# A nanobody against bacterial carbon monoxide dehydrogenase

Target, carbon monoxide dehydrogenase: MRVTDRLPIARHYACQRRVSSMQVQGSYRIPAPPQQVWEAFTDPHFVRQCLPGCQSFAPLGNDTYQATLEVGIASIKGVYTGRVAMEDKRPPFAYRLVVEGRSQLGFVKGIGDLTLQETAEKETEILVHGEVQVGGRIARVGQRILGSAAKMMMDRFFQKAIRLITAS

Starting nanobody, numbered sequentially along the chain: QVQLQESGGGLVQPGGSLRLSCAASGSISSLNSVGWYRQDPGKGRELVALIFNNGDTMYAGSVKGRFTISRDNAKNTVYLEMSSLKPEDTAVYYCNADRRIGEFDSEEFWGQGTQVTVSS

All structures and binding effects here are computed, and none has been tested experimentally.

## CDR1 and CDR3 at the target's arginines

Q: With the starting nanobody as the reference, what does G35Y in CDR1 do?

A: Predicted binding is greatly reduced. The binder's G35 only grazes target R137, and with tyrosine the complex cannot be modeled reliably. Glycine has no side chain, so a large ring may simply find no room here.

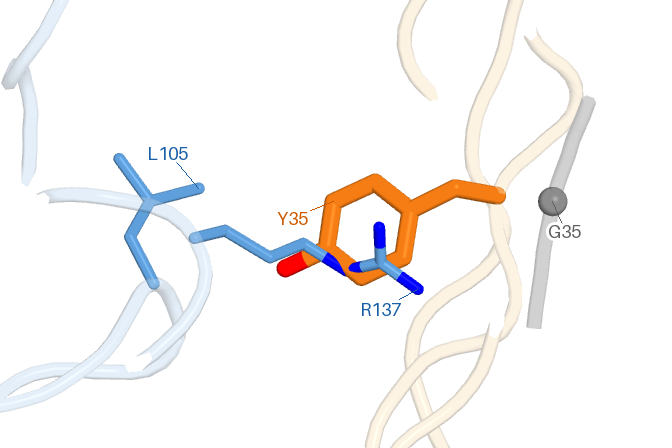
G35Y laid onto the earlier pose near target L105 and R137, with the old side chain gray, the new one orange and target residues blue. Only one of the repeated predictions is pictured each time, with dashes for its possible hydrogen bonds; the discussion ignores those that don't recur across predictions.

Q: How does a design with R100L and E108D, both in CDR3, compare?

A: Predicted binding is essentially unchanged, so the reference stays. Binder R100 hydrogen bonds to the backbone of target S103 and Q104, but also sits near the like charge of target R102. Leucine gives up both the bonds and the repulsion, just brushing target G136. Binder D108 keeps glutamate's links to target Q16 and R140 and adds a salt bridge to R18, while binder D98 gains one to target R137. Gains and losses may cancel.

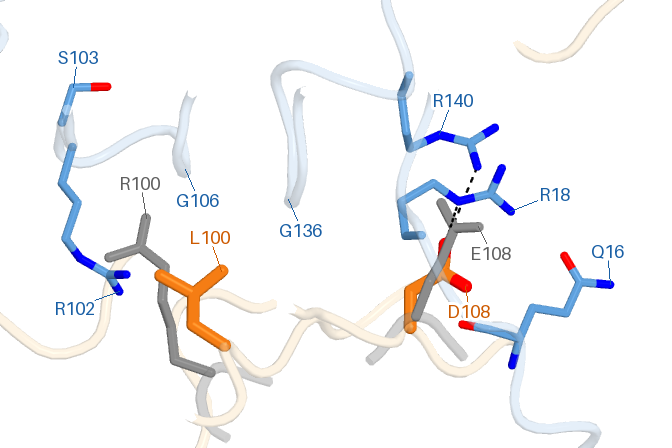
R100L and E108D, with target Q16, R18, R102, S103 and R140.

Q: What about N96D together with F104A, also in CDR3?

A: The design scores below the reference, and its pose is uncertain. In the reference, binder N96 hydrogen bonds to target R137, and binder F104 lies against target E100, R102, F107 and K109. Alanine is too small to cover that surface, a plausible cost, though the two substitutions cannot be judged separately here.

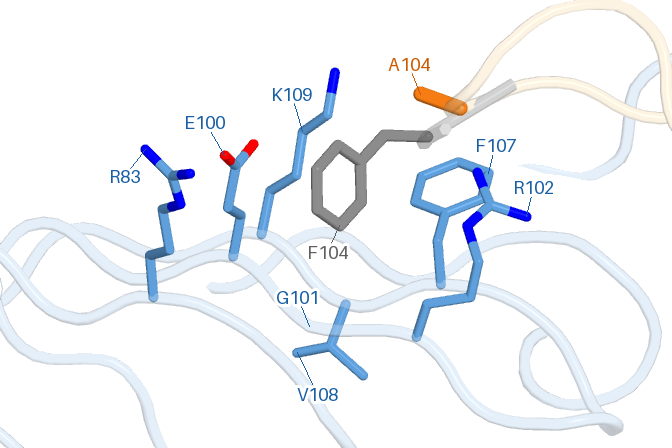
F104A, with target E100, R102, F107 and K109.

Q: What happens with R100W alone?

A: Predicted binding is improved, and this design becomes the reference. Arginine's hydrogen bonds give way to a broad ring resting against target R102, G106 and F107, and binder D98 gains a salt bridge to target R137. Tryptophan probably helps both by removing a positive charge beside target R102 and by offering a flat face that suits arginine and phenylalanine neighbors.

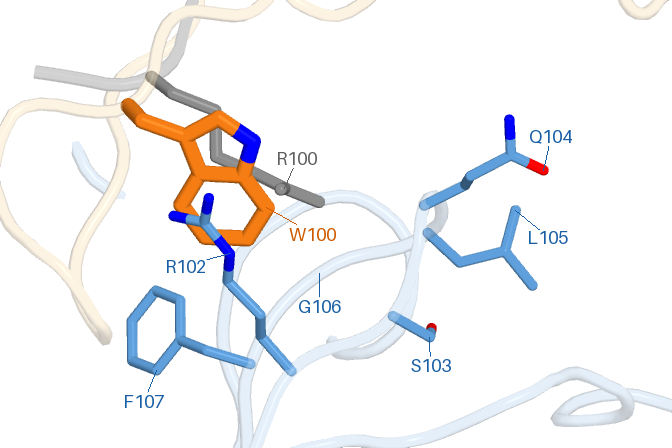
R100W, with target R102, G106 and F107.

## CDR2 and the target's Q104–L105 loop

Q: How does F52Q in CDR2 fare when paired with A97Q in CDR3?

A: The design scores level with the reference and is not carried forward. Binder F52 covers target Q104 and L105, whereas glutamine reaches only Q104. Position 97 skims target R137 either way. The pose shifts: binder N54 and D56 lose their hydrogen bonds to target Q104, while binder N32 and S33 gain bonds to the backbone of target S103 and Q104, respectively. These CDR1 contacts may compensate.

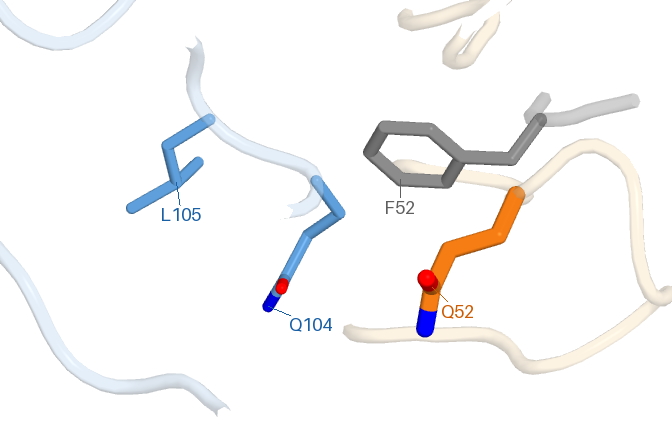
F52Q, with target Q104 and L105.

Q: And F52L by itself?

A: Predicted binding is sharply reduced. Leucine still meets target Q104 but no longer L105, and binder D56 loses its hydrogen bond to target Q104. Leucine is hydrophobic but appears unable to span the loop as the ring does, and this time no new contacts make up for it.

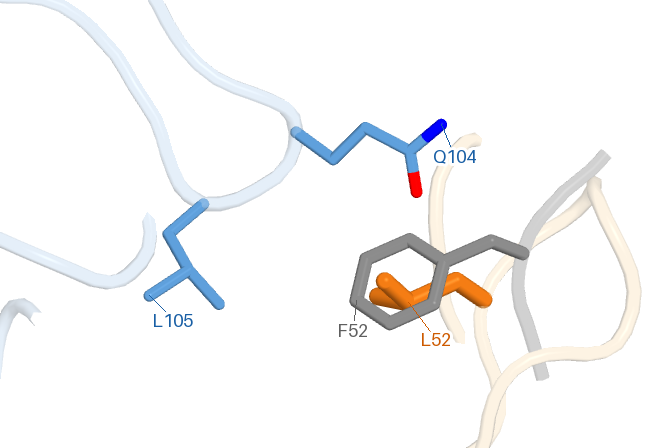
F52L, with target Q104 and L105.

Q: Where does F52I land?

A: It scores below the reference. Isoleucine also keeps target Q104 and loses L105, and now binder N54 loses its hydrogen bond to the target glutamine. The contacts do not explain why leucine costs more, but both results suggest that the ring helps seat its CDR2 neighbors.

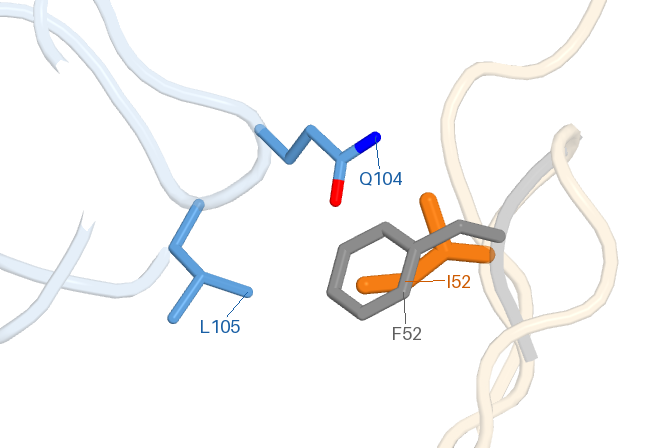
F52I, with target Q104 and L105.

## Around target R102 and Q104

Q: What follows from combining W100R and E103R in CDR3?

A: The design scores far below the reference, with no trustworthy pose. It removes the binder tryptophan that lies against target R102, G106 and F107, along with binder E103, which forms a salt bridge to target R83. Placing two arginines opposite these target arginines probably introduces repulsion.

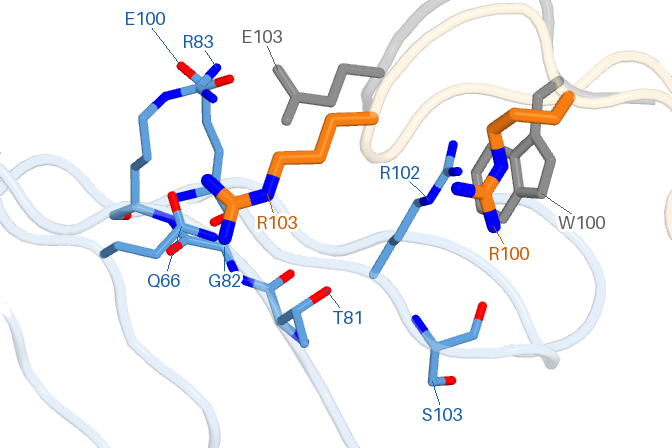
W100R and E103R laid onto the earlier pose, with target R83, E100 and R102.

Q: What is the effect of D56I in CDR2?

A: Predicted binding is reduced. Binder D56 hydrogen bonds to target Q104, whereas isoleucine makes no consistent contact with the target. A nonpolar side chain cannot partner the glutamine's amide, and it seems to find nothing to replace that bond.

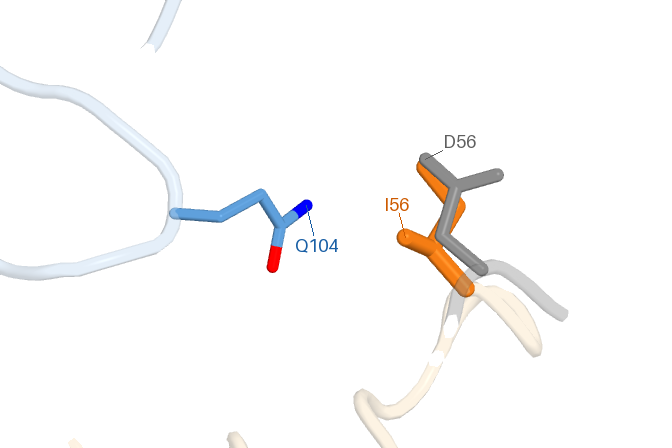
D56I, with target Q104.

Q: How about N54D in CDR2 with G102P in CDR3?

A: Predicted binding is strongly reduced, and the binder cannot be placed with confidence. In the reference, binder N54 hydrogen bonds to target Q104, and binder G102 lightly touches target R102. Aspartate removes a hydrogen bond donor, while proline restricts a backbone that glycine leaves flexible. Either could be responsible.

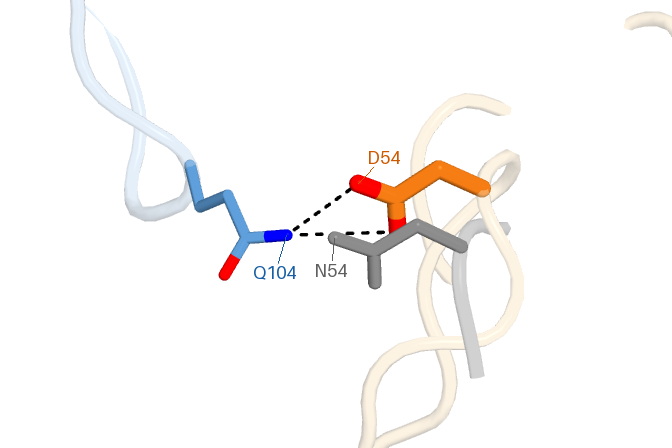
N54D, with target Q104.

Q: What do W100S and S106T do together in CDR3?

A: The design scores far below the reference. Serine hardly reaches target R102, where tryptophan covers R102, G106 and F107. Binder S106 rests against target F107, but threonine only brushes target R17, R102 and G136. Binder F109 also loses target C15. Neither substituted position now sits against target F107, which may account for much of the drop.

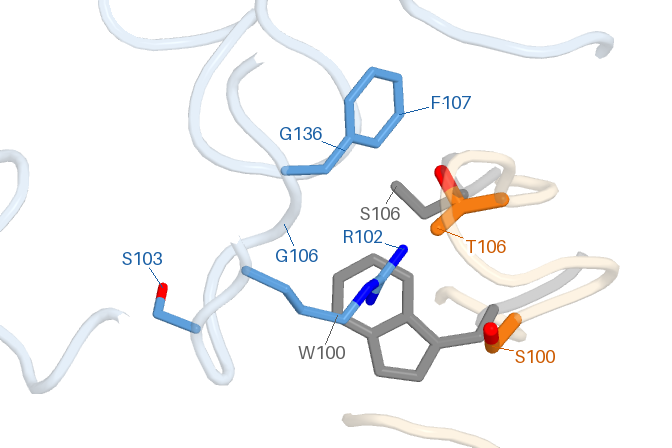
W100S and S106T, with target R102, G106, F107 and G136.

Q: How does W100Q alone compare?

A: Predicted binding is greatly reduced. Glutamine lies against target R102 and hydrogen bonds to it, but leaves G106 and F107 uncovered. The links from binder D56 to target Q104 and from binder D98 to target R137 also disappear. A new hydrogen bond is apparently a poor trade for tryptophan's broad surface.

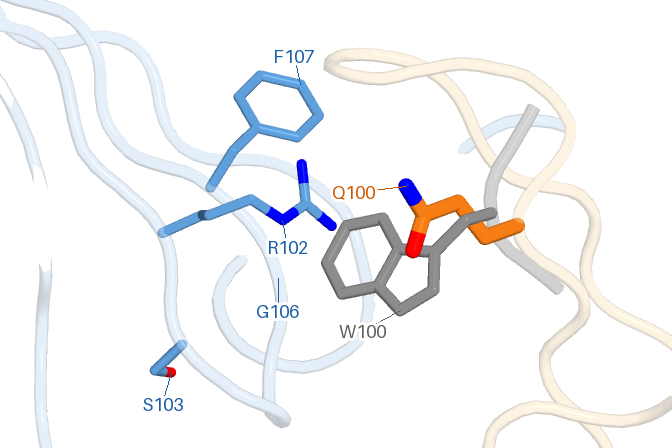
W100Q, with target R102, G106 and F107.

## The base and tip of CDR3

Q: What happens when N96D is paired with F109Y?

A: Predicted binding is improved, making this the new reference. Where binder N96 hydrogen bonds to target R137, aspartate forms salt bridges with both R137 and R140. Binder Y109 meets target C15 just as phenylalanine does. Framework Y37 gains a hydrogen bond to target R140, while binder N54 loses its bond to target Q104. An acid between two arginines is the likelier source of the gain, though it is not isolated. The result also casts suspicion on F104A in the earlier N96D pairing.

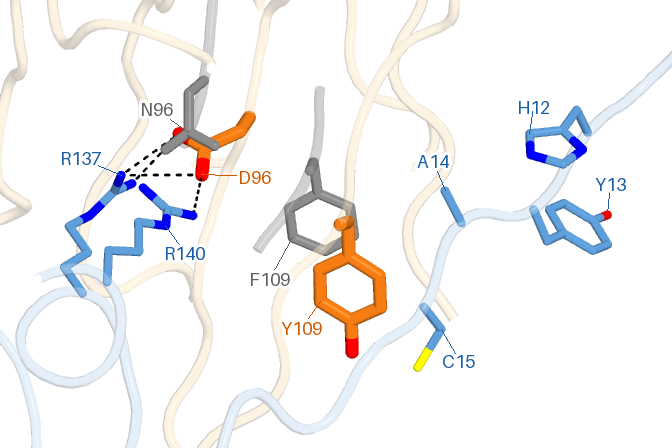
N96D and F109Y, with target C15, R137 and R140.

Q: How does a design with G35D and F104D fare?

A: It scores far below the reference. Binder D35 forms a salt bridge to target R137, but the pose shifts and binder Y37 loses its hydrogen bonds to target R137 and R140. Binder F104, which in this reference spreads over target G82, R83, E100 and G101, becomes an aspartate touching only target K109. Crowding at position 35, loss of the ring, or both may outweigh the new charge pair.

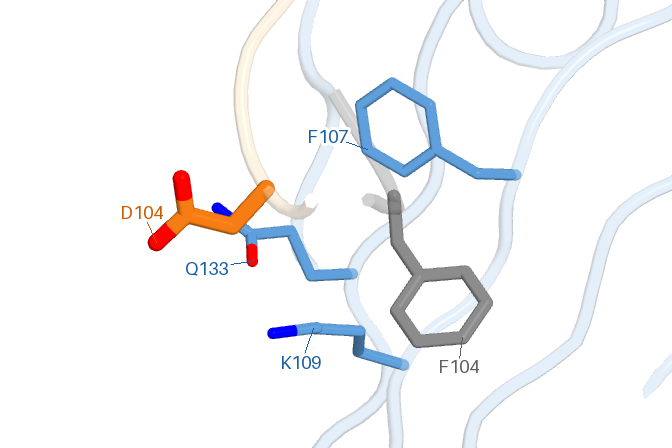
F104D, with the old binder laid onto the new pose, near target F107 and K109.

Q: What comes of D96G with D105S?

A: Predicted binding is sharply reduced, and no dependable pose emerges. In the reference, binder D96 pairs with target R137 and R140, and binder D105 with target R17. Neither glycine nor serine can form those salt bridges. This suggests that the acids matter, without showing which matters more.

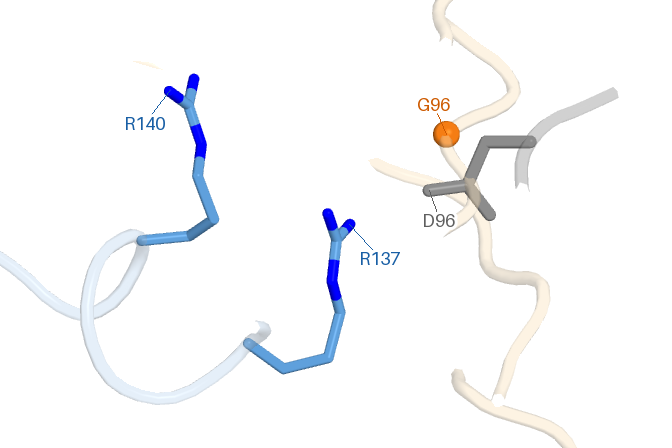
D96G, with target R137 and R140.

Q: And F52L combined with D96N?

A: The design scores far below the reference. Leucine loses target L105 and scarcely meets Q104. Asparagine hydrogen bonds to target R137 but gives up aspartate's salt bridges. Binder D98 also loses its bridge to target R137, and new hydrogen bonds from binder S33 and N54 do not appear to compensate. F52L is already very costly alone, so the drop cannot be pinned on D96N.

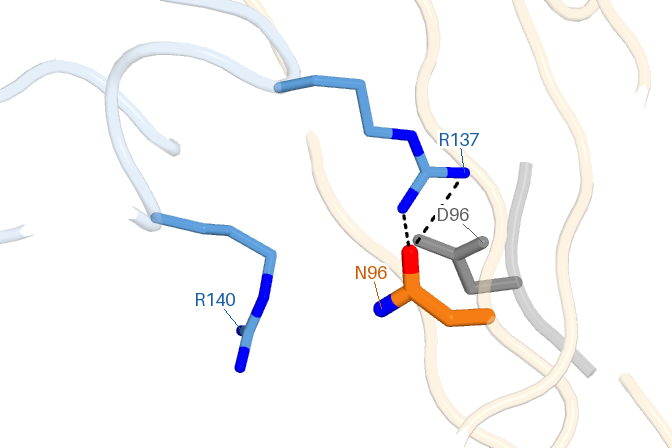
D96N, with target R137 and R140.

Q: What is the result of S106I with Y109I?

A: Predicted binding is improved, and both substitutions join the reference. The partners stay the same: binder position 106 contacts target F107, and binder position 109 contacts target C15. Isoleucine may offer each a better nonpolar fit. Elsewhere, binder I101 gains contact with target R17, binder F104 reaches target R102, and binder N54 regains its bond to target Q104. Neither substitution can be credited alone.

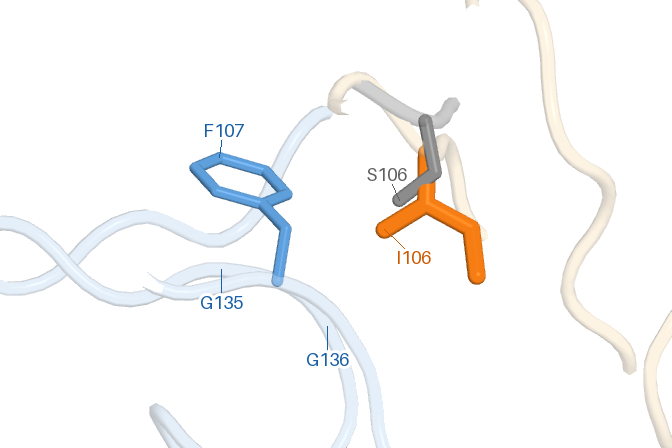
S106I, with target F107, G135 and G136.

Q: What does F104Y in CDR3 do?

A: Predicted binding is about unchanged, and the reference keeps phenylalanine. Tyrosine covers the same target residues, G82, R83 and E100 through R102, and retains the backbone hydrogen bond to target K109. Binder Q1 loses contact with target C15. The ring seems to do the work, with no evident benefit from the hydroxyl.

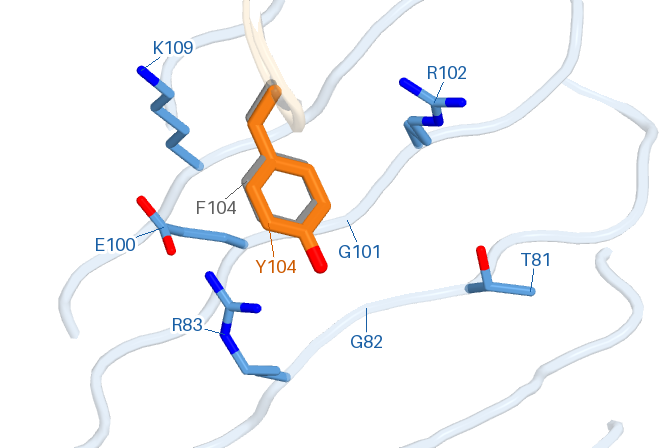
F104Y, with target G82, R83, E100, G101, R102 and K109.

## What this target wants

The best design carries N96D, R100W, S106I and F109I. It scores far above the starting nanobody, and its interface is modeled with confidence.

Final nanobody: QVQLQESGGGLVQPGGSLRLSCAASGSISSLNSVGWYRQDPGKGRELVALIFNNGDTMYAGSVKGRFTISRDNAKNTVYLEMSSLKPEDTAVYYCDADRWIGEFDIEEIWGQGTQVTVSS

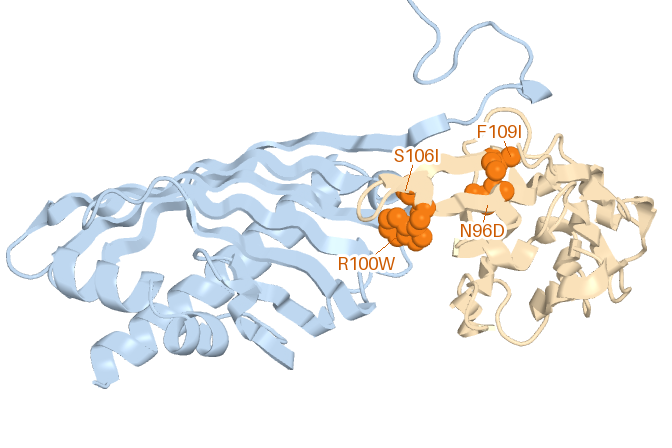
The whole final complex, with the target pale blue, the binder pale orange and the side chains that differ from the start as orange spheres.

The predictions favor a binder that meets this arginine-rich surface with acids and aromatic rings. In CDR3, D96 pairs with target R137 and R140, D98 with target R137, E103 with target R83, D105 with target R17, and E108 with target R18 and R140. Framework Y37 adds hydrogen bonds to target R137 and R140.

The favored rings are binder W100 over target R102, G106 and F107, phenylalanine or tyrosine at binder position 104 across the neighboring strands, and binder F52 on target Q104 and L105. Polar residues at binder positions 54 and 56 suit target Q104, although their hydrogen bonds come and go between models. Isoleucines at binder positions 106 and 109, against target F107 and C15, are favored as a pair.

The predictions argue against bulk at binder position 35, aliphatic replacements for F52, and trading W100 for a polar side chain. With less certainty, because these changes come only in pairs, they also discourage losing the ring at binder position 104, removing the acids at 96 and 105, and turning positive charges toward the target's arginines.